# Tuning a minibinder against a bacterial transcriptional regulator

The starting design was a helical minibinder of 68 residues, modelled with its second and third helices against a bacterial transcriptional regulator.

Target: MRNLAPVLQCDPNDHVDTTAVARVQQSLPDIRTLTRMSEIFAALGDATRLRLLLALSHQPLCVHELSEVLGVSVSAVSHQLRTLKMLRLVTAQRAGKRVYYSLDDAHVHHLIEQGLQHALER

Starting design: SLEELKRRVFDESDPEAMIELFGVLEEAAEAGPGSELSEEEREELKERGWEAWYANARRQRRARRRAR

Backbone model:
Amino acid sequence: MRNLAPVLQCDPNDHVDTTAVARVQQSLPDIRTLTRMSEIFAALGDATRLRLLLALSHQPLCVHELSEVLGVSVSAVSHQLRTLKMLRLVTAQRAGKRVYYSLDDAHVHHLIEQGLQHALER
Amino acid sequence: SLEELKRRVFDESDPEAMIELFGVLEEAAEAGPGSELSEEEREELKERGWEAWYANARRQRRARRRAR
Repeated sequence: MRNLAPVLQCDPNDHVDTTAVARVQQSLPDIRTLTRMSEIFAALGDATRLRLLLALSHQPLCVHELSEVLGVSVSAVSHQLRTLKMLRLVTAQRAGKRVYYSLDDAHVHHLIEQGLQHALER
Repeated sequence: SLEELKRRVFDESDPEAMIELFGVLEEAAEAGPGSELSEEEREELKERGWEAWYANARRQRRARRRAR
């Protein structure tokens, strides 16, 4: 037995708006920027890492405070911070005699907060 | 005291004062309607506080690279 092929045909005028396509193509960032974006989102795809980043979205914290907040060893926190710092998701700042970590900038802060807000919505 | 703290944060870029500011804003949020800071004032100071913190972090980072 043979299947009947669909008789529906595409409308010959069912075409792409080439002007809109060209405008969008010109607005897209270059491959280097897209690659950096991809690396950032890949790094954020880790729940343990997100716990640390969310803690830092509340206020700057030193390694010992992060260890207490997250309930993990100082060594484990330090390891995560080194990785996140290399990815430019966190930064360190000295305040008095202590070194405090925070999200790297306002953009990372906003990204983390929006990700949480979206995840809390159904 | 809050005015003195704001001066240390915004005029002097003192990172210890910035840490203190975040603590003060957290306490004000917990106090709710009894706080002398409105929610709008707290959010504005929090946003400005984070801007000051990030700017100072970049300054410290650049200074450390030059000192090497």

On binder helix 2, P15 and E16 lay against target A95, while I19 and F22 met target P60. On helix 3, W50 rested on target Q59, P60 and H109, and W53 spanned target P60, Q93, Y100 and S102. Binder Y54 covered the target's D104–A106 stretch, and binder N56, A57 and Q60 gathered around target Q93.

All structures and binding effects described here were computed, not measured. Each variant was made from the best design so far and compared with it, and only improvements were carried forward.

## The contact faces of helices 2 and 3

When F22Y/Y54A/N56D was introduced, binding was predicted to weaken sharply. No reliable pose emerged. Alanine removed the ring that had hydrogen-bonded to target H109, aspartate put a charge beside target Q93, and tyrosine added a hydroxyl near target P60. Any of these could have contributed.

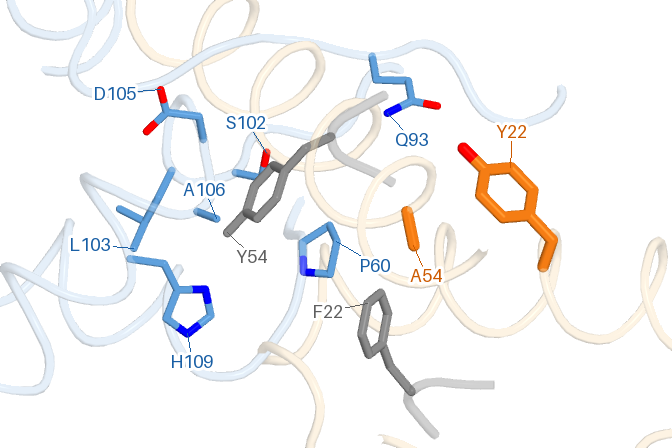
Y54A and F22Y, laid onto the earlier pose near target P60, D105 and H109, with old side chains gray, new ones orange and target residues blue. In every panel, a dashed line is a polar contact in that particular model; the description keeps to bonds found in a majority of the models.

P15F/I19F greatly reduced predicted target engagement, and the model could not place the binder with confidence. P15 had touched target A95, and I19 target P60 and Y100. Two aromatic rings may have been too bulky there.

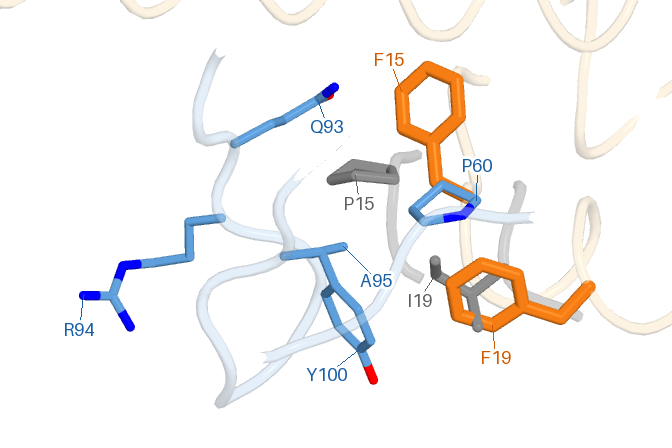
I19F and P15F beside target P60, A95 and Y100.

The Y54H/Q60Y/R61Q variant was expected to associate far less readily. Its pose was also uncertain. It replaced the glutamine that had hydrogen-bonded to the backbone of target R94, shrank the ring at position 54, and removed the charge that had paired with target D104.

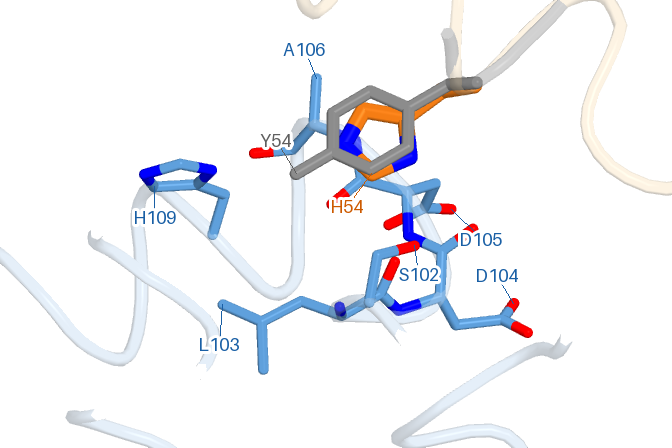
Y54H, laid onto the earlier pose near target D104, D105 and H109.

## Around target T91, Q93 and D105

Under Y54Q/N56S/A57N, the modelled interface became stronger, making this the best design so far. Binder Q54 kept only the contact with target D105, but S56 preserved the hydrogen bond to target Q93, and N57 added one to target T91. Elsewhere, binder E26 hydrogen-bonded to target H58, W50 reached target S102, and W53 reached target A95. The binder may have settled more snugly, though no single change could be credited.

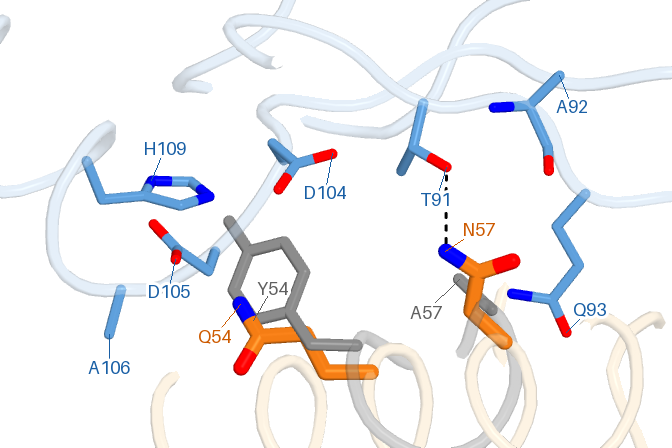
Y54Q and A57N among target T91, Q93, D105 and H109.

Carrying I19T/K46R/N57Y, the binder was predicted to bind much less readily. No dependable pose was found. Threonine offered target P60 and Y100 less hydrophobic surface, and tyrosine may have crowded target T91 and Q93. Binder K46 had only grazed the target.

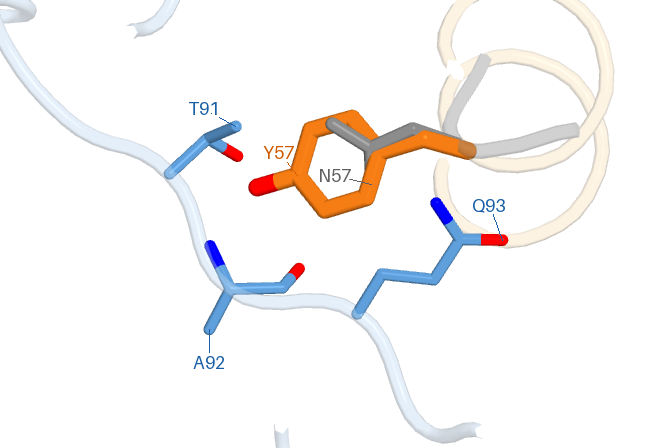
N57Y, laid onto the earlier pose beside target T91, A92 and Q93.

With D11E/E30A/Q54H, predicted binding improved, and all three changes were kept. Binder H54 lay against target D105 as glutamine had, while positions 11 and 30 made no lasting contact before or after. The contacts did not explain the gain, but histidine at 54 was evidently acceptable here, despite its part in Y54H/Q60Y/R61Q.

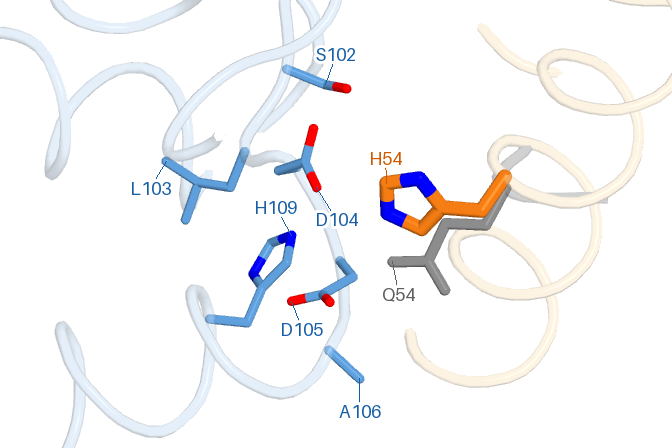
Q54H near target D104, D105 and H109.

## Around the target's Q59–P60 loop

The computed effect of P15M/F22W/S56T was a large drop in engagement. Binder W22 still met target Q59 and P60, and M15 reached target Q93 as well as A95, but T56 lost serine's hydrogen bond to target Q93. Binder W53 also lost its backbone hydrogen bond to that residue, and E26 left target H58. The larger side chains may have shifted the binder, a cost that a salt bridge from binder R61 to target D104 did not offset.

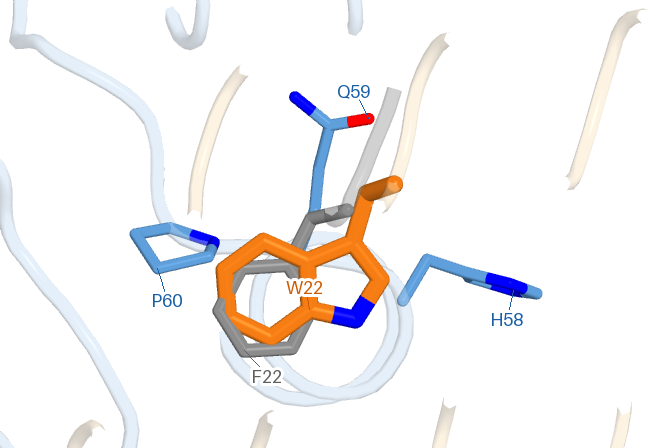
F22W against target H58, Q59 and P60.

The I19T/K46H/H54R variant was predicted to associate far less readily, and its placement was unresolved. It shared I19T with an earlier variant that fared similarly, suggesting that target P60 and Y100 favored isoleucine's nonpolar bulk. The accompanying changes prevented a firm conclusion.

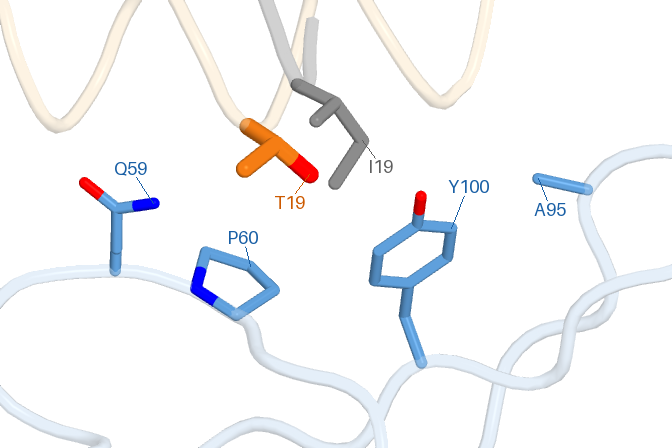
I19T near target P60, A95 and Y100.

Under E26Y/K46L, the modelled interface became much weaker. Binder E26 had hydrogen-bonded to target H58, whereas tyrosine only brushed target Q59. L46, like the lysine before it, scarcely reached the target. Losing glutamate's contact with the histidine was a plausible cause.

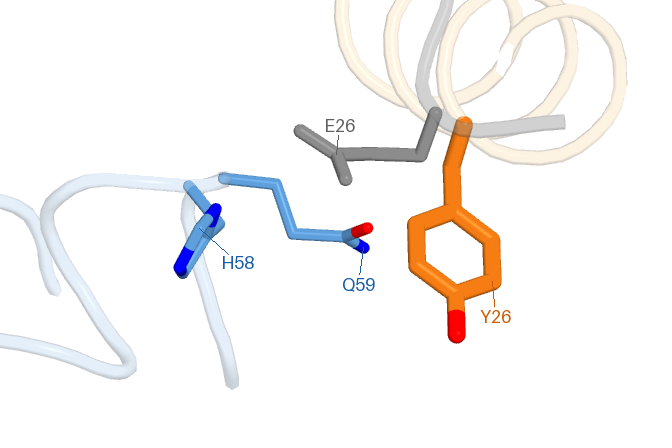
E26Y beside target H58 and Q59.

With W50S/W53M/Q60S, the binder was expected to bind far less readily. No credible pose remained. The tryptophans had covered a broad patch including target P60, Y100, S102 and H109, which serine and methionine probably could not fill. Serine at 60 was also likely too short to reach the backbone of target R94.

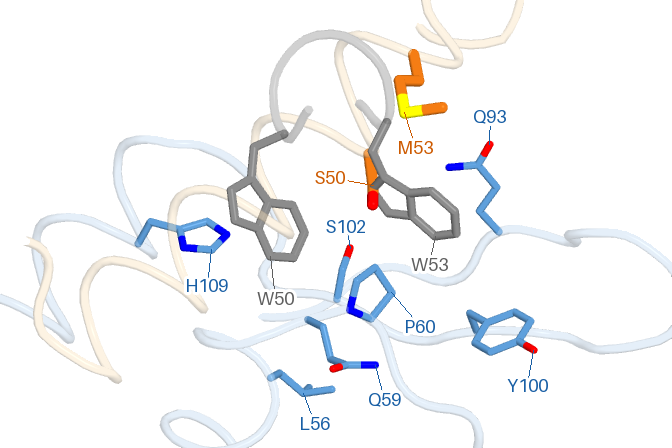
W53M and W50S, laid onto the earlier pose near target P60, Y100, S102 and H109.

## Along helix 3

When G49L/N57A was introduced, binding was predicted to improve, giving a new best design so far. Restoring alanine at 57 gave up the hydrogen bond to target T91 but kept the packing on target Q93. Binder K46 gained a hydrogen bond to the backbone of target H58, while E26 lost its own bond to that residue, and binder Q60 packed against target R94. L49 made no steady target contact, but leucine favors helices more than glycine does and may have stabilized helix 3.

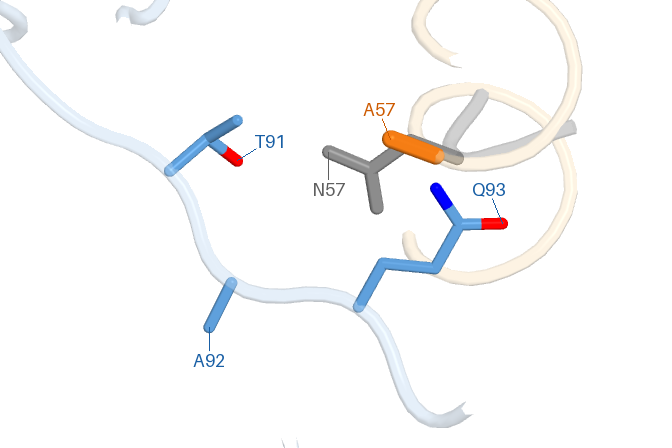
N57A beside target T91, A92 and Q93.

E16K/S56A/Q60N reduced predicted engagement. Binder K16 kept target G96 but lost A95, and A56 had no hydroxyl to offer target Q93. N60, one carbon shorter than glutamine, still hydrogen-bonded to target Q93 but no longer reached R94, suggesting that length mattered there.

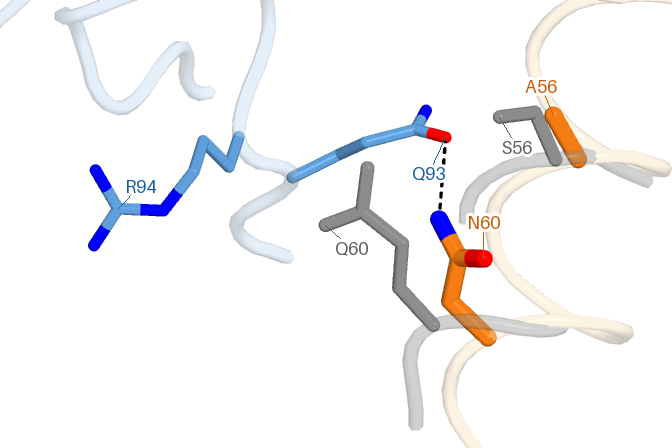
Q60N and S56A facing target Q93 and R94.

The E43R/E47A variant was predicted to associate about as readily as the best design so far, and was not kept. Neither position contacted the target steadily before or after, which probably explained why a sizeable shift in charge mattered so little.

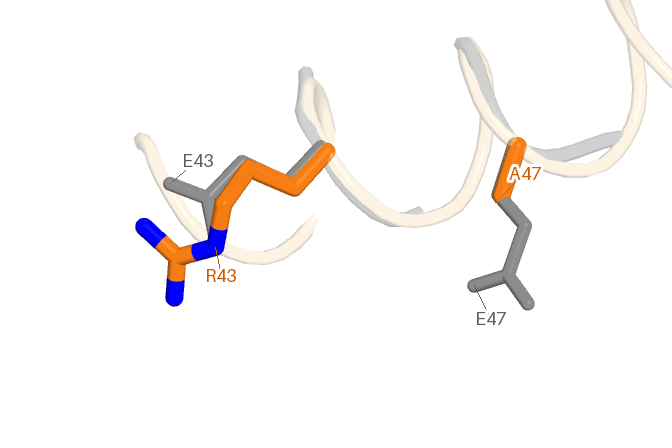
E43R and E47A, with no target residue close enough to be drawn.

## The patch around target S102 and H109

Under E26R/W50R/H54P, the computed interface became far weaker. Binder R50 touched target H109 and hydrogen-bonded to the backbone of target S57, but lost tryptophan's packing on target Q59, P60 and S102. R26 left target H58, and P54 shifted from target D105 to D104. Proline may also have distorted helix 3, as several contacts elsewhere along it disappeared.

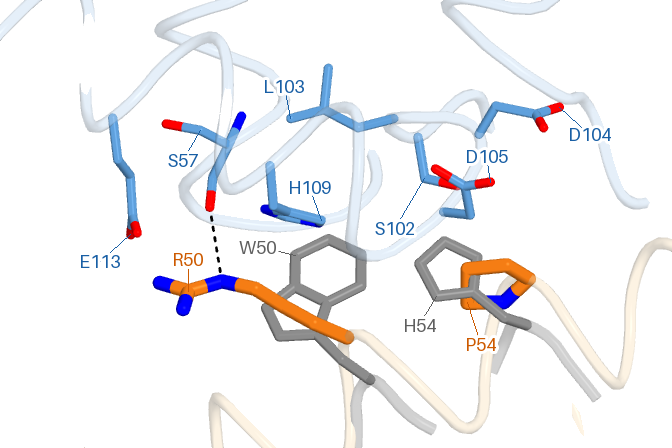
W50R and H54P near target S57, D104, D105 and H109.

Carrying E26F/W50T/H54K, the binder was predicted to bind much less readily. Binder T50 made no steady contact, F26 only skimmed target Q59, and K54 barely reached target A106. Despite its positive charge, the lysine formed no salt bridge with target D104 or D105.

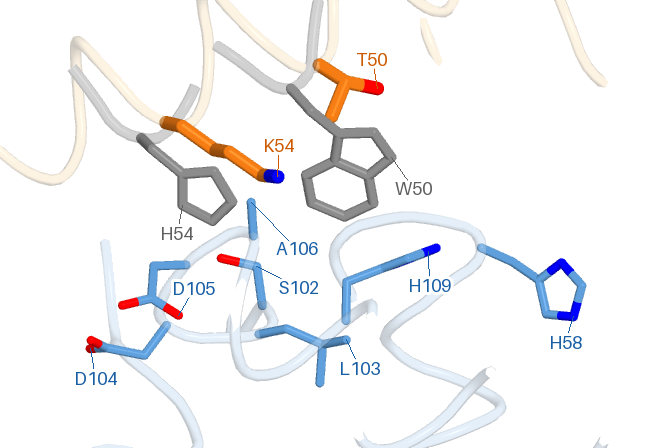
W50T and H54K near target S102, D105, A106 and H109.

When F22Y/E26N/W50L was introduced, binding was predicted to weaken. Binder Y22 kept phenylalanine's contacts, and N26 traded target H58 for a hydrogen bond to target Q59. L50 held only target H109, and binder I19 slipped off target P60. Leucine was hydrophobic but apparently too small to replace tryptophan.

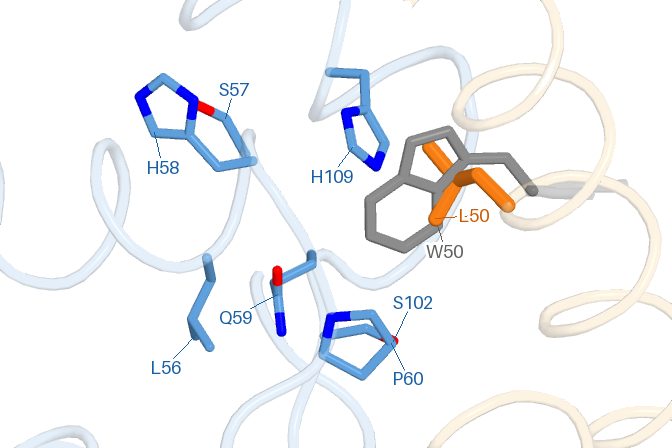
W50L among target Q59, P60, S102 and H109.

## The target's strands and adjoining loops

K46E/Q60S/R64Q lowered computed engagement. Binder E46 lost the hydrogen bond to the backbone of target H58, as expected when an acid replaces a donor. S60 lost its hold on target Q93 and R94, again pointing to reach. Position 64 had no steady contact in either form.

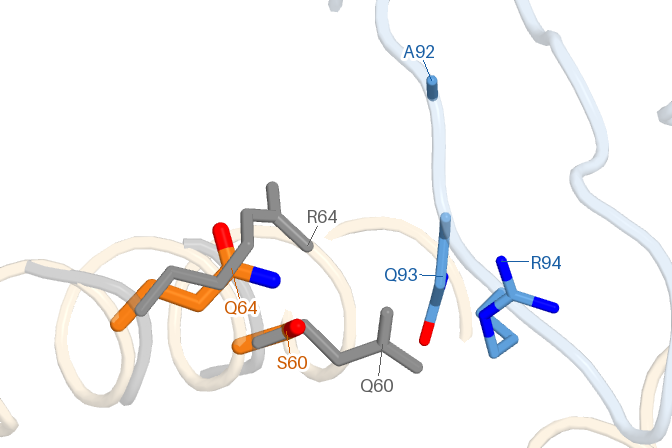
Q60S and R64Q near target Q93 and R94.

The P15D/I19V/F22A variant was expected to associate much less readily. Binder V19 kept target Y100 but lost P60, and A22 hardly met target Q59 or P60. New hydrogen bonds from binder D15 to target Q93 and from E26 to target H58 apparently could not make up for the reduced packing and binder Q60's weakened contacts.

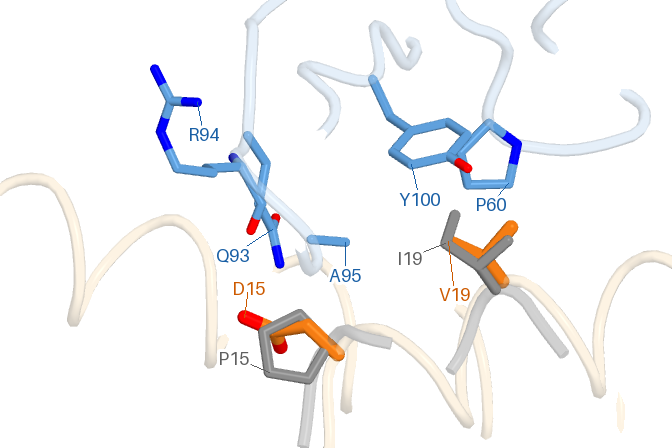
P15D and I19V beside target P60, Q93, A95 and Y100.

Under W50F/H54T, the modelled interface became weaker. Binder F50 packed against target L103 and D105 instead of tryptophan's partners, while T54 only grazed the target's L103–D105 stretch. A smaller aromatic ring seemed unable to fill the same role.

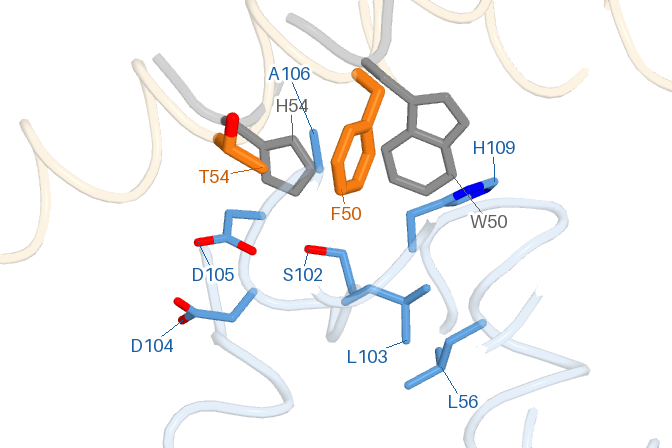
W50F and H54T near target L103, D105 and H109.

## What this target wants from a binder

The best design overall came from the G49L/N57A step and differed from the start by D11E/E30A/G49L/Y54H/N56S. It was predicted to bind far better than the starting design, with a confidently modelled interface.

Final design: SLEELKRRVFEESDPEAMIELFGVLEEAAAAGPGSELSEEEREELKERLWEAWHASARRQRRARRRAR

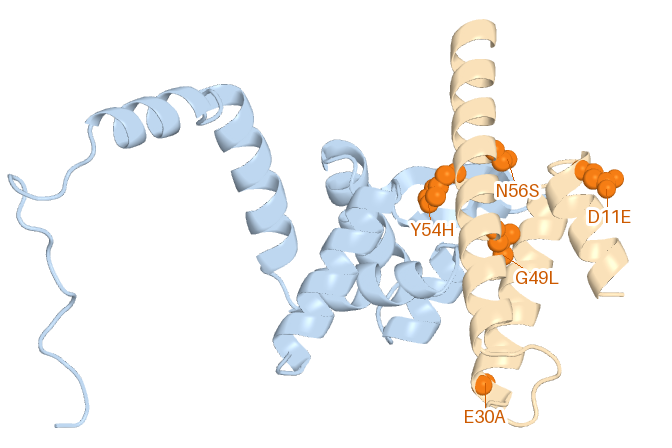
The final complex, with the target pale blue, the binder pale orange and side chains that differ from the start shown as orange spheres.

Because every variant combined changes, preferences at single positions remain inferences. The predictions favored a hydrophobic center of binder I19, F22, W50 and W53 around target P60, extending to target Y100, S102 and H109. Beside it, they favored binder P15 and E16 against target A95, and E26 and K46 at target H58.

Around target Q93, they favored a small hydrogen-bonding serine at binder position 56, alanine at 57, and glutamine at 60, long enough to reach the backbone of target R94. Histidine at binder position 54 suited target D105, and leucine at 49 may have supported the helix. Binder positions 43 and 47 appeared tolerant.

The predictions argued against replacing either tryptophan, resizing the side chains at 19 and 22, shortening 60, putting proline into helix 3, or trading broad packing for an extra hydrogen bond.